# Reading a minibinder interface on a TIGR03757 family protein

The surface this binder covers is mostly helical, with hydrophobic side chains lying beside charged ones and stretches of loop. It belongs to a TIGR03757 family integrating conjugative element protein from Avibacterium. The 71-residue minibinder meets it mainly through its own helices 2 and 3. Every complex described here is a computed model, and every binding outcome is a prediction rather than a measurement.

Target sequence: MRTLNLIPLLLLISPLSWAAPDIQETQITVYTTENYPIQNANLAHQIYFIDRVEQLETQFSSSLSPNLKQAEKEVRNMMTSENWKQFEREIQEAYVGVTKAWATGIAKIPAIVFENDAHTPTVIYGETDVQRALTRYEQSHVRK

Starting binder sequence: MSELRRRIEAEKRWLSGQPAPTRRQRLRKAVLLFALSEIEERLARGEDEEELAREFDELVAVIQAAYRYFR

Backbone model:
């Protein structure tokens, strides 16, 4: 019998990067949804779409009975199918972003997070252009 | 009853009480309850309790994120 197997995936994700101090290595992580398209996305090391969990759940639940007892039976049957293996991988990956946002304390979406060992993480909310966010971050952390 | 088993049972009770008015929420609830039950079954079979506690803590983080932070 297979479990969700979410735990091995979480163990593979390290919160620590071997970033050099301040100006050489800054990890850029974006937390967004499809409602907030990201400009200059290639500048980010990671982009998480936190609405992906809801999207996957909606997709796979569309055929379930409105009766809760029957729906639970149907889910157990799904868990033995080949389609479940694909869903399991996708939902595990989608939960990575949600749990990282939770652990980071992200209060709003969209959020662009700058992590560097030299200071506490910097979060910029409401910005969708990674280049603009990076420029603002550099201005606050680089002396003229 | 071990401390871990008590914690698993408490988490299952809390999760069982969460509203699930949509098919999507029914899927989420059912899947997460199955995951908790699998850890509970493995504990009852005598698998390593320290490893199971780590797996349980990580599953709790997933459940909390799913229900309390991003609904």
């Amino acid at each position: 019998m297979r479990t969700l197997n979410l735990i091995p995936l979480l163990l593979l994700i390290s919160p620590l990067s071997w970033a050099a101090p301040d100006i050489q290595e800054t990890q850029i992580t974006v937390y967004t949804t499809e409602n907030y398209p990201i400009q200059n996305a290639n500048l980010a090391h990671q982009i998480y779409f936190i609405d992906r969990v809801e999207q996957l759940e909606t997709q796979f639940s569309s055929s379930l009975s409105p009766n809760l007892k029957q729906a639970e039976k149907e889910v157990r049957n799904m868990m033995t199918s080949e389609n479940w293996k694909q869903f399991e991988r996708e939902i595990q990956e989608a939960y990575v972003g949600v749990t990282k946002a939770w652990a980071t304390g992200i209060a709003k979406i969209p959020a662009i997070v700058f992590e560097n060992d030299a200071h506490t993480p910097t979060v910029i909310y409401g910005e969708t252009d990674v280049q603009r966010a990076l420029t603002r971050y550099e201005q606050s952390h680089v002396r003229k | 009853m071990s401390e871990l088993r008590r914690r698993i049972e408490a988490e299952k009770r809390w999760l069982s009480g969460q509203p699930a008015p949509t098919r999507r929420q029914r899927l989420r609830k059912a899947v997460l309850l199955f995951a908790l039950s699998e850890i509970e079954e493995r504990l009852a079979r005598g698998e390593d309790e320290e490893e199971l506690a780590r797996e349980f803590d990580e599953l709790v983080a997933v459940i909390q994120a799913a229900y309390r932070y991003f609904r």

Each round makes one or two replacements in the running best, which at first is the starting binder, and compares the result with it.

## Along helix 3

Is the Glu58Ala variant predicted to be a poorer binder than the running best? No, an equivalent one. The binder's Glu58 rests against target Leu11, whereas alanine makes no lasting contact. A glutamate beside a leucine probably contributes little, and the running best stays.

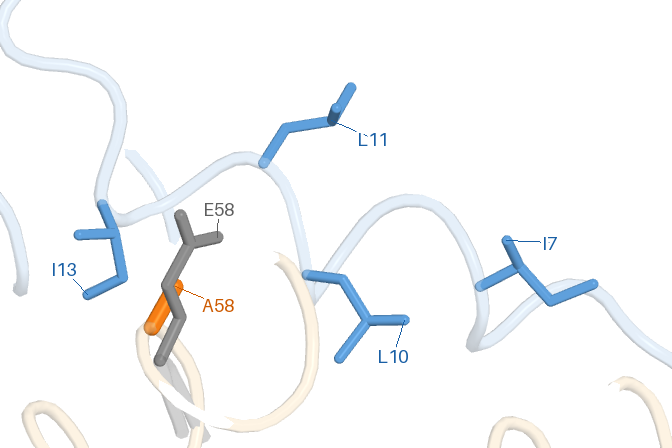
Glu58Ala near target Ile7, Leu10 and Leu11, with the old side chain gray, the new one orange and target residues blue. The close-ups each come from a single predicted structure, whose polar contacts are dashed; the text goes by what most predictions agree on, which may be fewer bonds.

Would Tyr69Arg hurt how this binder sticks to the target? No, the prediction shows no real effect. The binder's Tyr69 lies against target Ala101, Trp102 and Ile106 and hydrogen-bonds to the backbone of Ala101, Ile106 and Ala107. Arginine keeps none of this, and the binder's Ala30 and Phe70 also lose some packing. The contacts do not explain why so little changes.

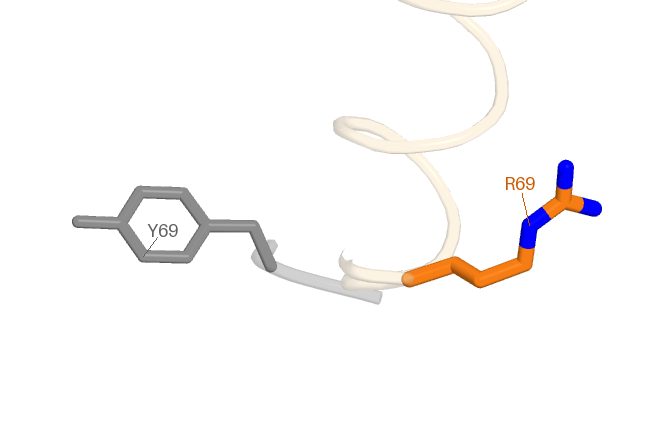
Tyr69Arg, with the old binder laid onto the new pose and no target residue close enough to draw.

Does Tyr69Thr raise predicted binding? It doesn't; binding is flat. The short threonine holds none of the tyrosine's contacts, and the binder's Gln64 slips off target Trp102. Tyr69 stays, though in this design it seems less essential than it looks.

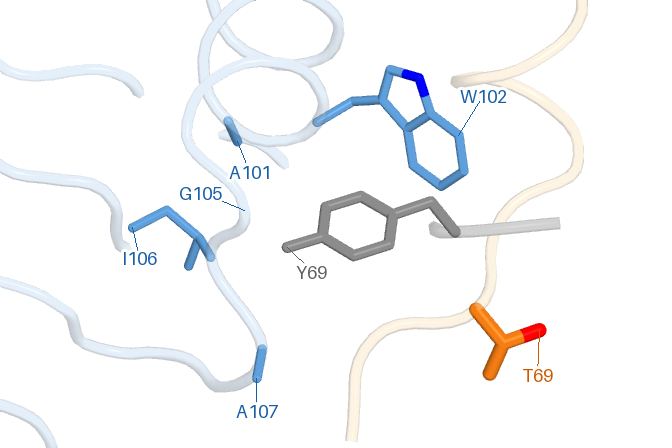
Tyr69Thr beside target Ala101, Trp102, Ile106 and Ala107.

## The start of helix 2

Is the Leu27Gln variant expected to bind more poorly than the running best? Yes, it is. The binder's Leu27 nestles among target Glu57, Phe60, Ser61 and Val75. Glutamine keeps Phe60 and Ser61 and adds a hydrogen bond to the Ser61 backbone, but lets go of Glu57 and Val75. The binder's Arg24 also loses its salt bridge to target Glu57. A polar amide probably suits this partly greasy hollow badly, so leucine stays.

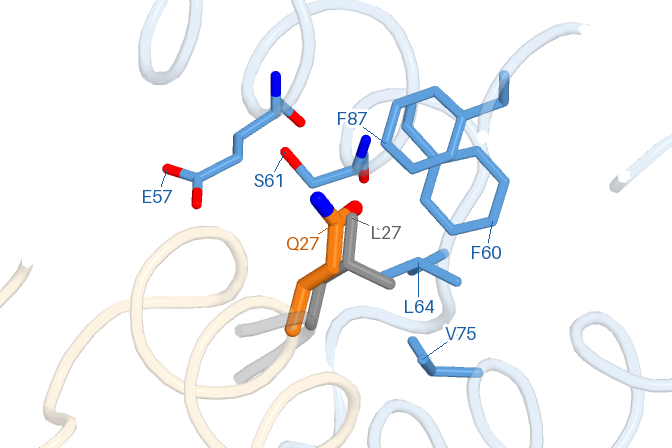
Leu27Gln among target Glu57, Phe60, Ser61 and Val75.

Would Arg26Ala weaken the binder's hold? No, it is predicted to make no real difference. The binder's Arg26 leans on target Pro66 and Leu68, while alanine only grazes Leu68. That packing appears dispensable, but with nothing gained the replacement is not kept.

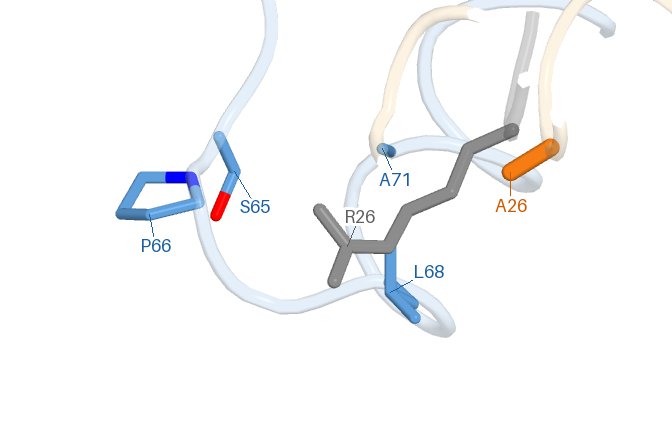
Arg26Ala near target Pro66, Leu68 and Ala71.

Can you say whether Arg24His raises binding? It doesn't; predicted binding is level. The binder's Arg24 forms salt bridges with target Glu54 and Glu57, and its backbone hydrogen-bonds to Ser61. Histidine gives these up, yet still lies against Glu54, Glu57 and Thr58 and hydrogen-bonds to Glu54. A polar partner may be enough here, and the running best is unchanged.

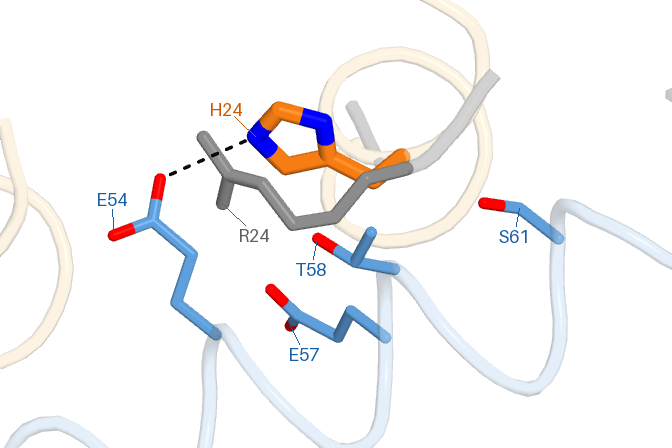
Arg24His with target Glu54, Glu57, Thr58 and Ser61.

## The middle of helix 3

Is the Ala65Leu variant a poorer binder in the model? Yes, a poorer one. The binder's Ala65 sits against target Val98 and Trp102, and with leucine there the binder cannot be placed reliably. The likely reason is that the helix runs too close to the target to admit a larger side chain.

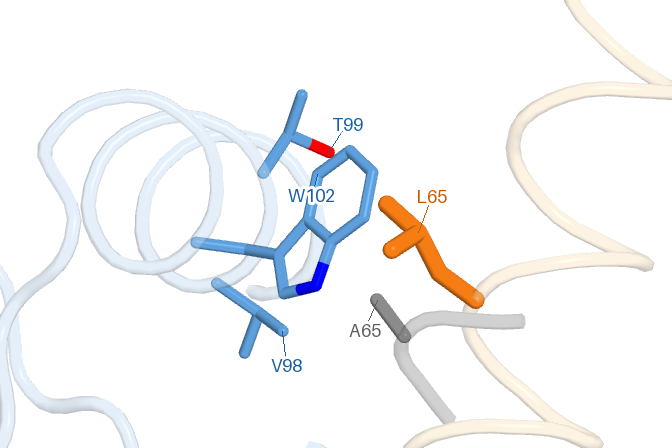
Ala65Leu facing target Val98, Thr99 and Trp102.

Would Ala65Lys hurt binding? Yes, it is predicted to hurt badly, and again no dependable complex emerges. Lysine would bring both length and charge to the spot where a methyl group meets target Val98 and Trp102. Crowding could account for both results at this position, with buried charge an added cost here. Alanine stays.

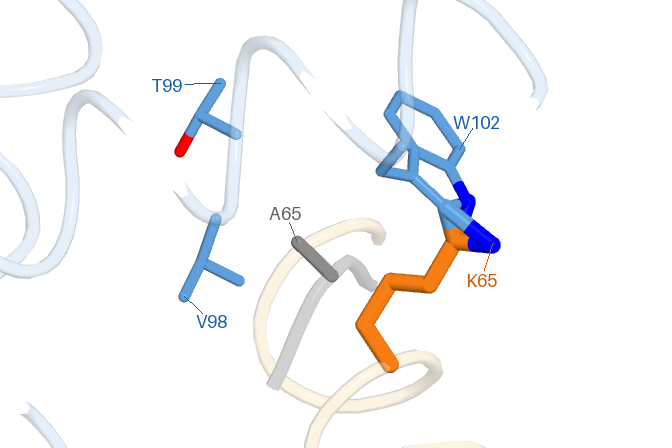
Ala65Lys facing target Val98, Thr99 and Trp102.

Does Glu58Asp raise computed binding? It doesn't; binding is about the same. The shorter acid loses steady touch with target Leu11, as alanine does, which supports the view that this contact matters little. Glu58 remains in the binder.

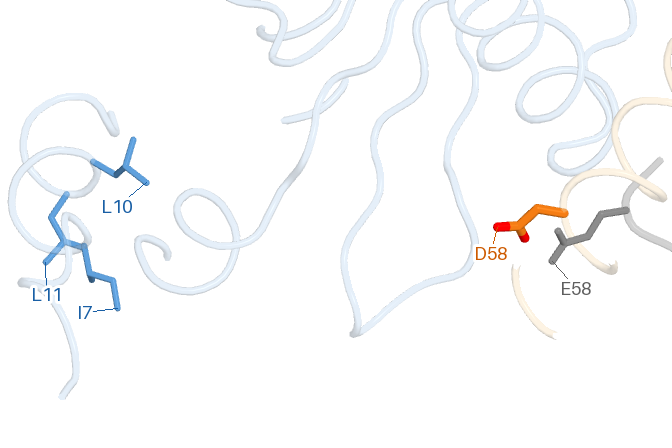
Glu58Asp near target Ile7, Leu10 and Leu11.

## Helix 2 and partner sites on helix 3

Is the Arg23Tyr+Val62Phe variant predicted to bind less well than the running best? Yes, far less well. The binder's Arg23 lies along target Ser61, Ser62 and Leu64, hydrogen-bonding to the Ser62 backbone, while its Val62 meets target Tyr95 and Thr99. With both aromatic rings installed, the model finds no convincing arrangement. Either ring might fit poorly, and the pair is dropped.

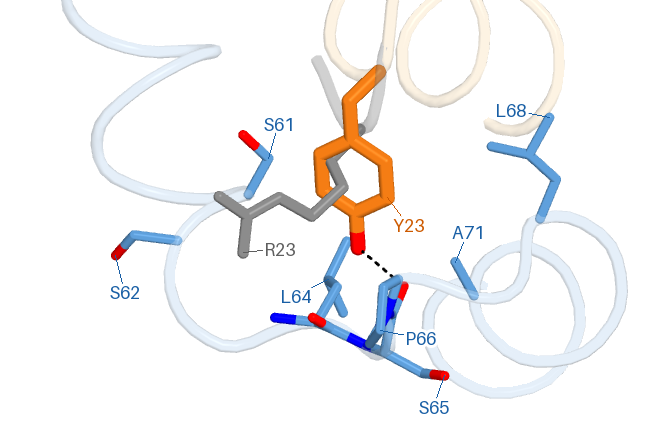
Arg23Tyr near target Ser61, Ser62, Leu64 and Pro66.

Would Arg28His+Tyr69Asn hurt how the binder sticks? Yes, a large loss is predicted, and its position on the target becomes uncertain. The pair removes the salt bridge from the binder's Arg28 to target Glu57, along with the tyrosine's contacts around target Ala101. Since other replacements of Tyr69 are tolerated, suspicion falls on position 28, though this round cannot prove it.

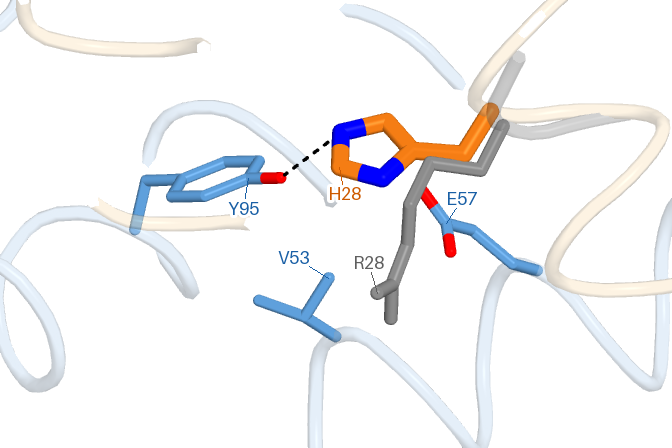
Arg28His near target Val53, Glu57 and Tyr95.

Can you say whether Leu27Ala+Arg28Asp raises binding? It doesn't; it lowers predicted binding sharply, leaving no trustworthy pose. Alanine would leave space where leucine meets target Phe60 and Val75, and aspartate would put a negative charge near target Glu57. Both are plausible costs, and they cannot be separated.

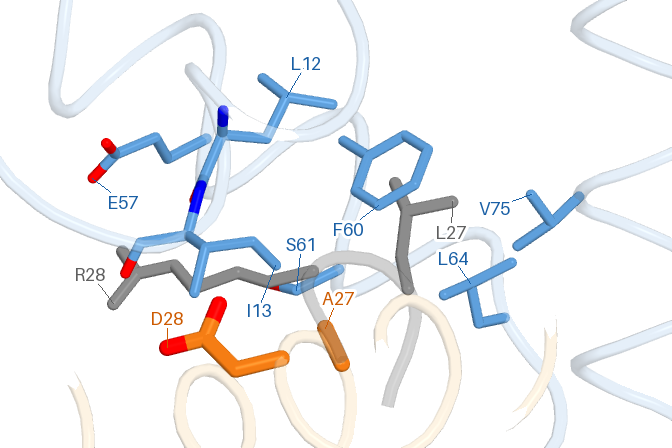
Leu27Ala+Arg28Asp near target Glu57, Phe60, Ser61 and Val75.

Is the Arg28Leu variant expected to be a poorer binder than the running best? Yes, much poorer. This replacement alone is enough to leave the complex ill-defined. Leucine can neither form arginine's salt bridge with target Glu57 nor hydrogen-bond to it. Every variant lacking Arg28 fares very badly, which suggests that this charge pair anchors helix 2, and arginine stays.

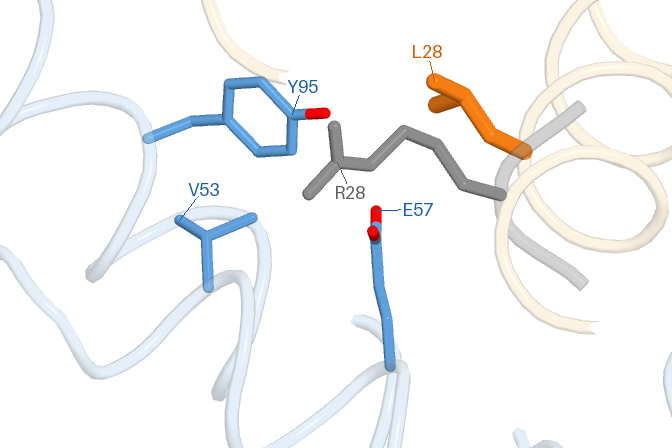
Arg28Leu near target Val53, Glu57 and Tyr95.

Would Arg24Tyr+Arg26Ser harm binding? Yes, it is predicted to do great harm, with no reliable placement of the binder. The arginines face target Glu54 and Glu57, and target Pro66 and Leu68, respectively. Each can be exchanged alone, for histidine and alanine, so the trouble may lie in these particular side chains or in removing both positive charges together. Neither replacement is kept.

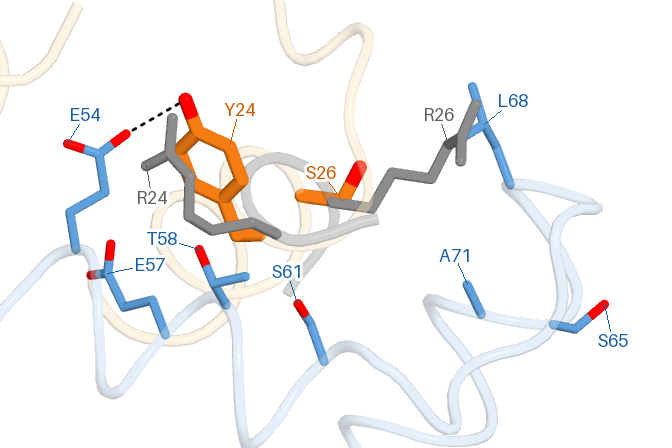
Arg24Tyr+Arg26Ser near target Glu54, Glu57, Thr58 and Leu68.

Does Leu27Phe raise predicted binding? It does. Phenylalanine keeps leucine's contacts with target Glu57, Phe60, Ser61 and Val75 and reaches on to Leu64, Trp84 and Phe87. The larger ring appears to fill an aromatic-lined hollow more fully, which fits the loss seen with polar glutamine. The gain comes even though the binder's Arg24 loses its bridge to target Glu57. This variant becomes the running best.

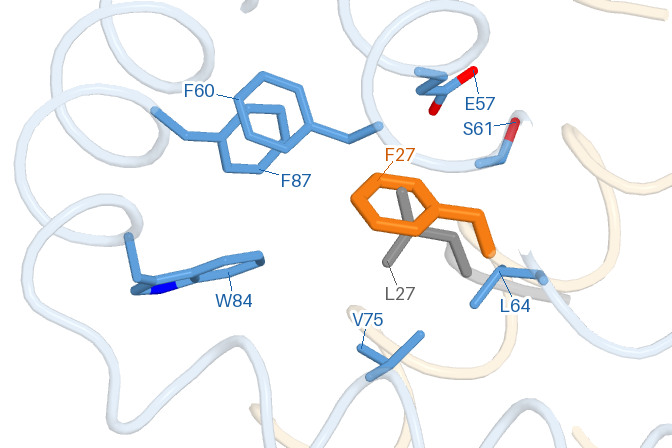
Leu27Phe among target Phe60, Leu64, Val75, Trp84 and Phe87.

Is the Arg23Ile+Arg68Glu variant modelled as a poorer binder than the running best? Yes, a poorer one. At binder position 23, isoleucine keeps target Ser61 and trades Ser62 for Leu64 and Pro66. At position 68, glutamate still touches target Trp102 but loses arginine's hydrogen bond to the Ala107 backbone, probably because a carboxylate cannot donate one. The binder's Arg26 and Ala30 lose contacts too. Neither replacement can be singled out, and both are dropped.

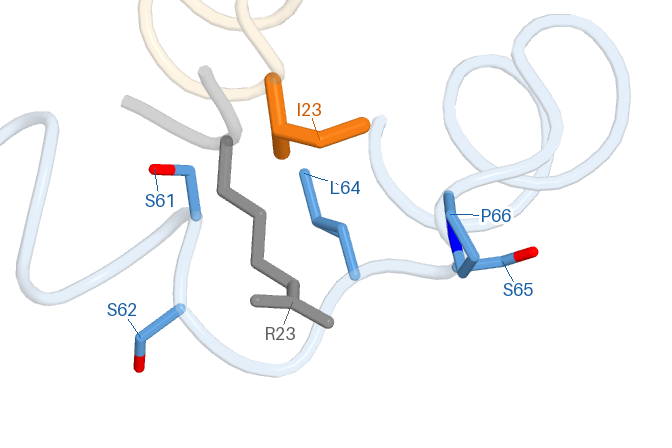
Arg23Ile near target Ser61, Ser62, Leu64 and Pro66.

## The binder's C-terminal region and the middle of helix 2

Would Tyr67Asp hurt the binder's hold on the target? No, it should help, according to the prediction. Neither side chain at this helix 3 position makes steady contact with the target. Elsewhere, the binder's Phe34 loses target Arg76 and its Tyr69 loses target Val98, so the contacts offer no explanation for the gain. Asp67 joins Phe27 in the running best.

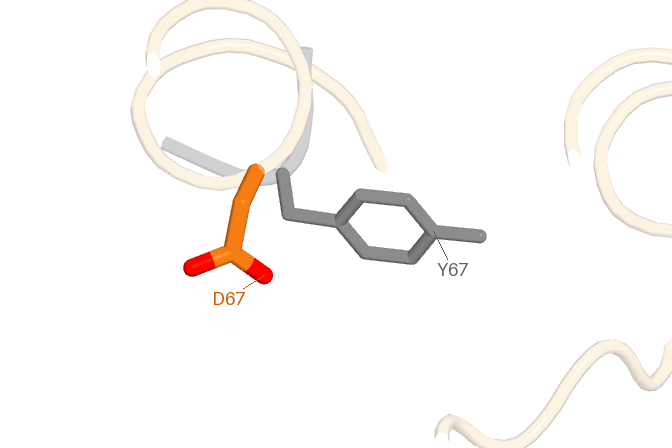
Tyr67Asp, with no target residue close enough to draw.

Can you say whether Phe34Val+Phe70Leu raises binding? It does, in the model. The binder's Phe34 touches only target Met79, whereas valine meets Glu72, Val75, Arg76 and Met79. Leu70, just past helix 3, keeps the phenylalanine's contacts with target Val53, Glu54, Tyr95 and Val98. The binder's Lys29, Ala30 and Val31 gain packing, while its Arg23, Arg24 and Arg26 each give some contact up. Helix 2 may be settling closer, but the credit belongs to the pair, and both are carried forward.

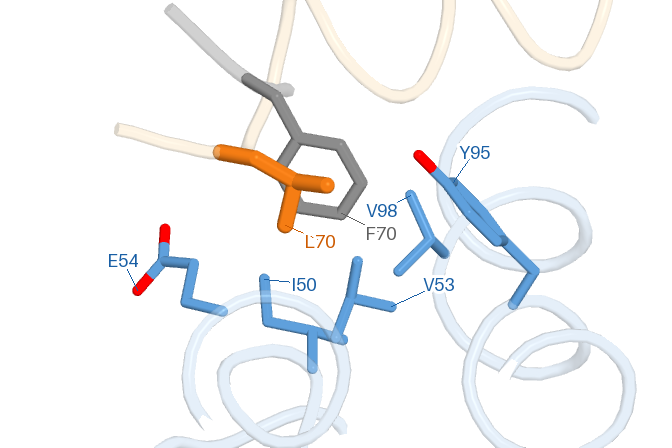
Phe70Leu among target Val53, Glu54, Tyr95 and Val98.

Is the Tyr69Phe+Leu70Phe variant predicted to be a poorer binder than the running best? Yes, it is. Phe69 still lies against target Ile50, Ala101, Trp102 and Ile106 and trades Val98 for Ile109, but without a hydroxyl it loses the hydrogen bonds to the Ala101 and Ile106 backbone. Phe70 keeps leucine's contacts and adds target Ile50. The lost bonds may matter, yet Tyr69 is dispensable in the starting design, so the returning bulk at position 70 could equally be responsible. Neither replacement is kept.

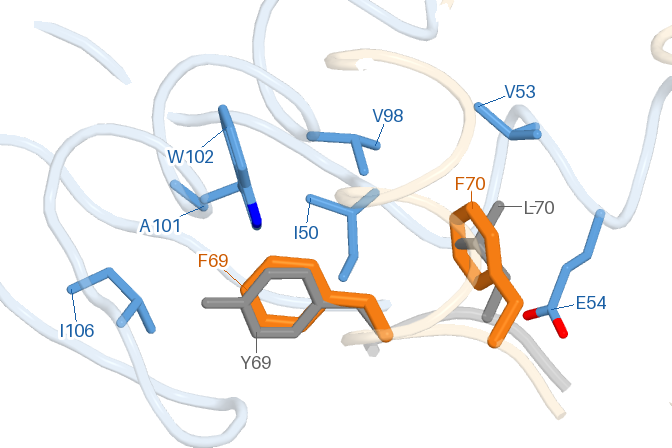
Tyr69Phe+Leu70Phe among target Ile50, Val53, Val98, Ala101, Trp102 and Ile106.

## What this target wants from a binder

The best design overall carries Leu27Phe+Phe34Val+Tyr67Asp+Phe70Leu. It is predicted to bind far better than the starting design, and its interface is modelled with confidence.

Final binder sequence: MSELRRRIEAEKRWLSGQPAPTRRQRFRKAVLLVALSEIEERLARGEDEEELAREFDELVAVIQAADRYLR

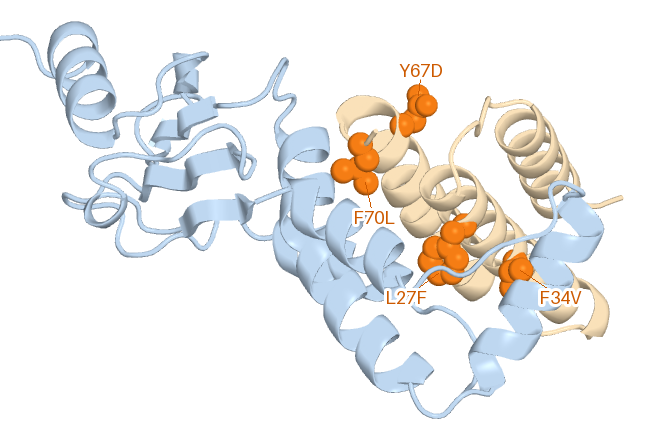
The whole final complex, with the target pale blue, the binder pale orange and the side chains that differ from the start as orange spheres.

The predictions point most clearly to three binder positions. They favor a large hydrophobic ring at 27, by target Phe60 and Phe87; arginine at 28, paired with target Glu57; and a small alanine at 65, against target Val98 and Trp102.

They also favor valine at binder position 34, by target Val75 and Met79, together with leucine at 70, by target Val53 and Tyr95, although the evidence covers only the pair. Aspartate is preferred to tyrosine at 67 for reasons the contacts do not reveal. Tyrosine is a reasonable choice at 69, where it hydrogen-bonds to the target backbone, but its own contribution is uncertain. Positions 24, 26 and 58 tolerate the single replacements tried in the starting design.

The predictions argue against a polar side chain such as glutamine at 27, removing Arg28, and adding bulk or charge at 65. They also urge caution with paired replacements that take away the binder's Arg23 or Arg24.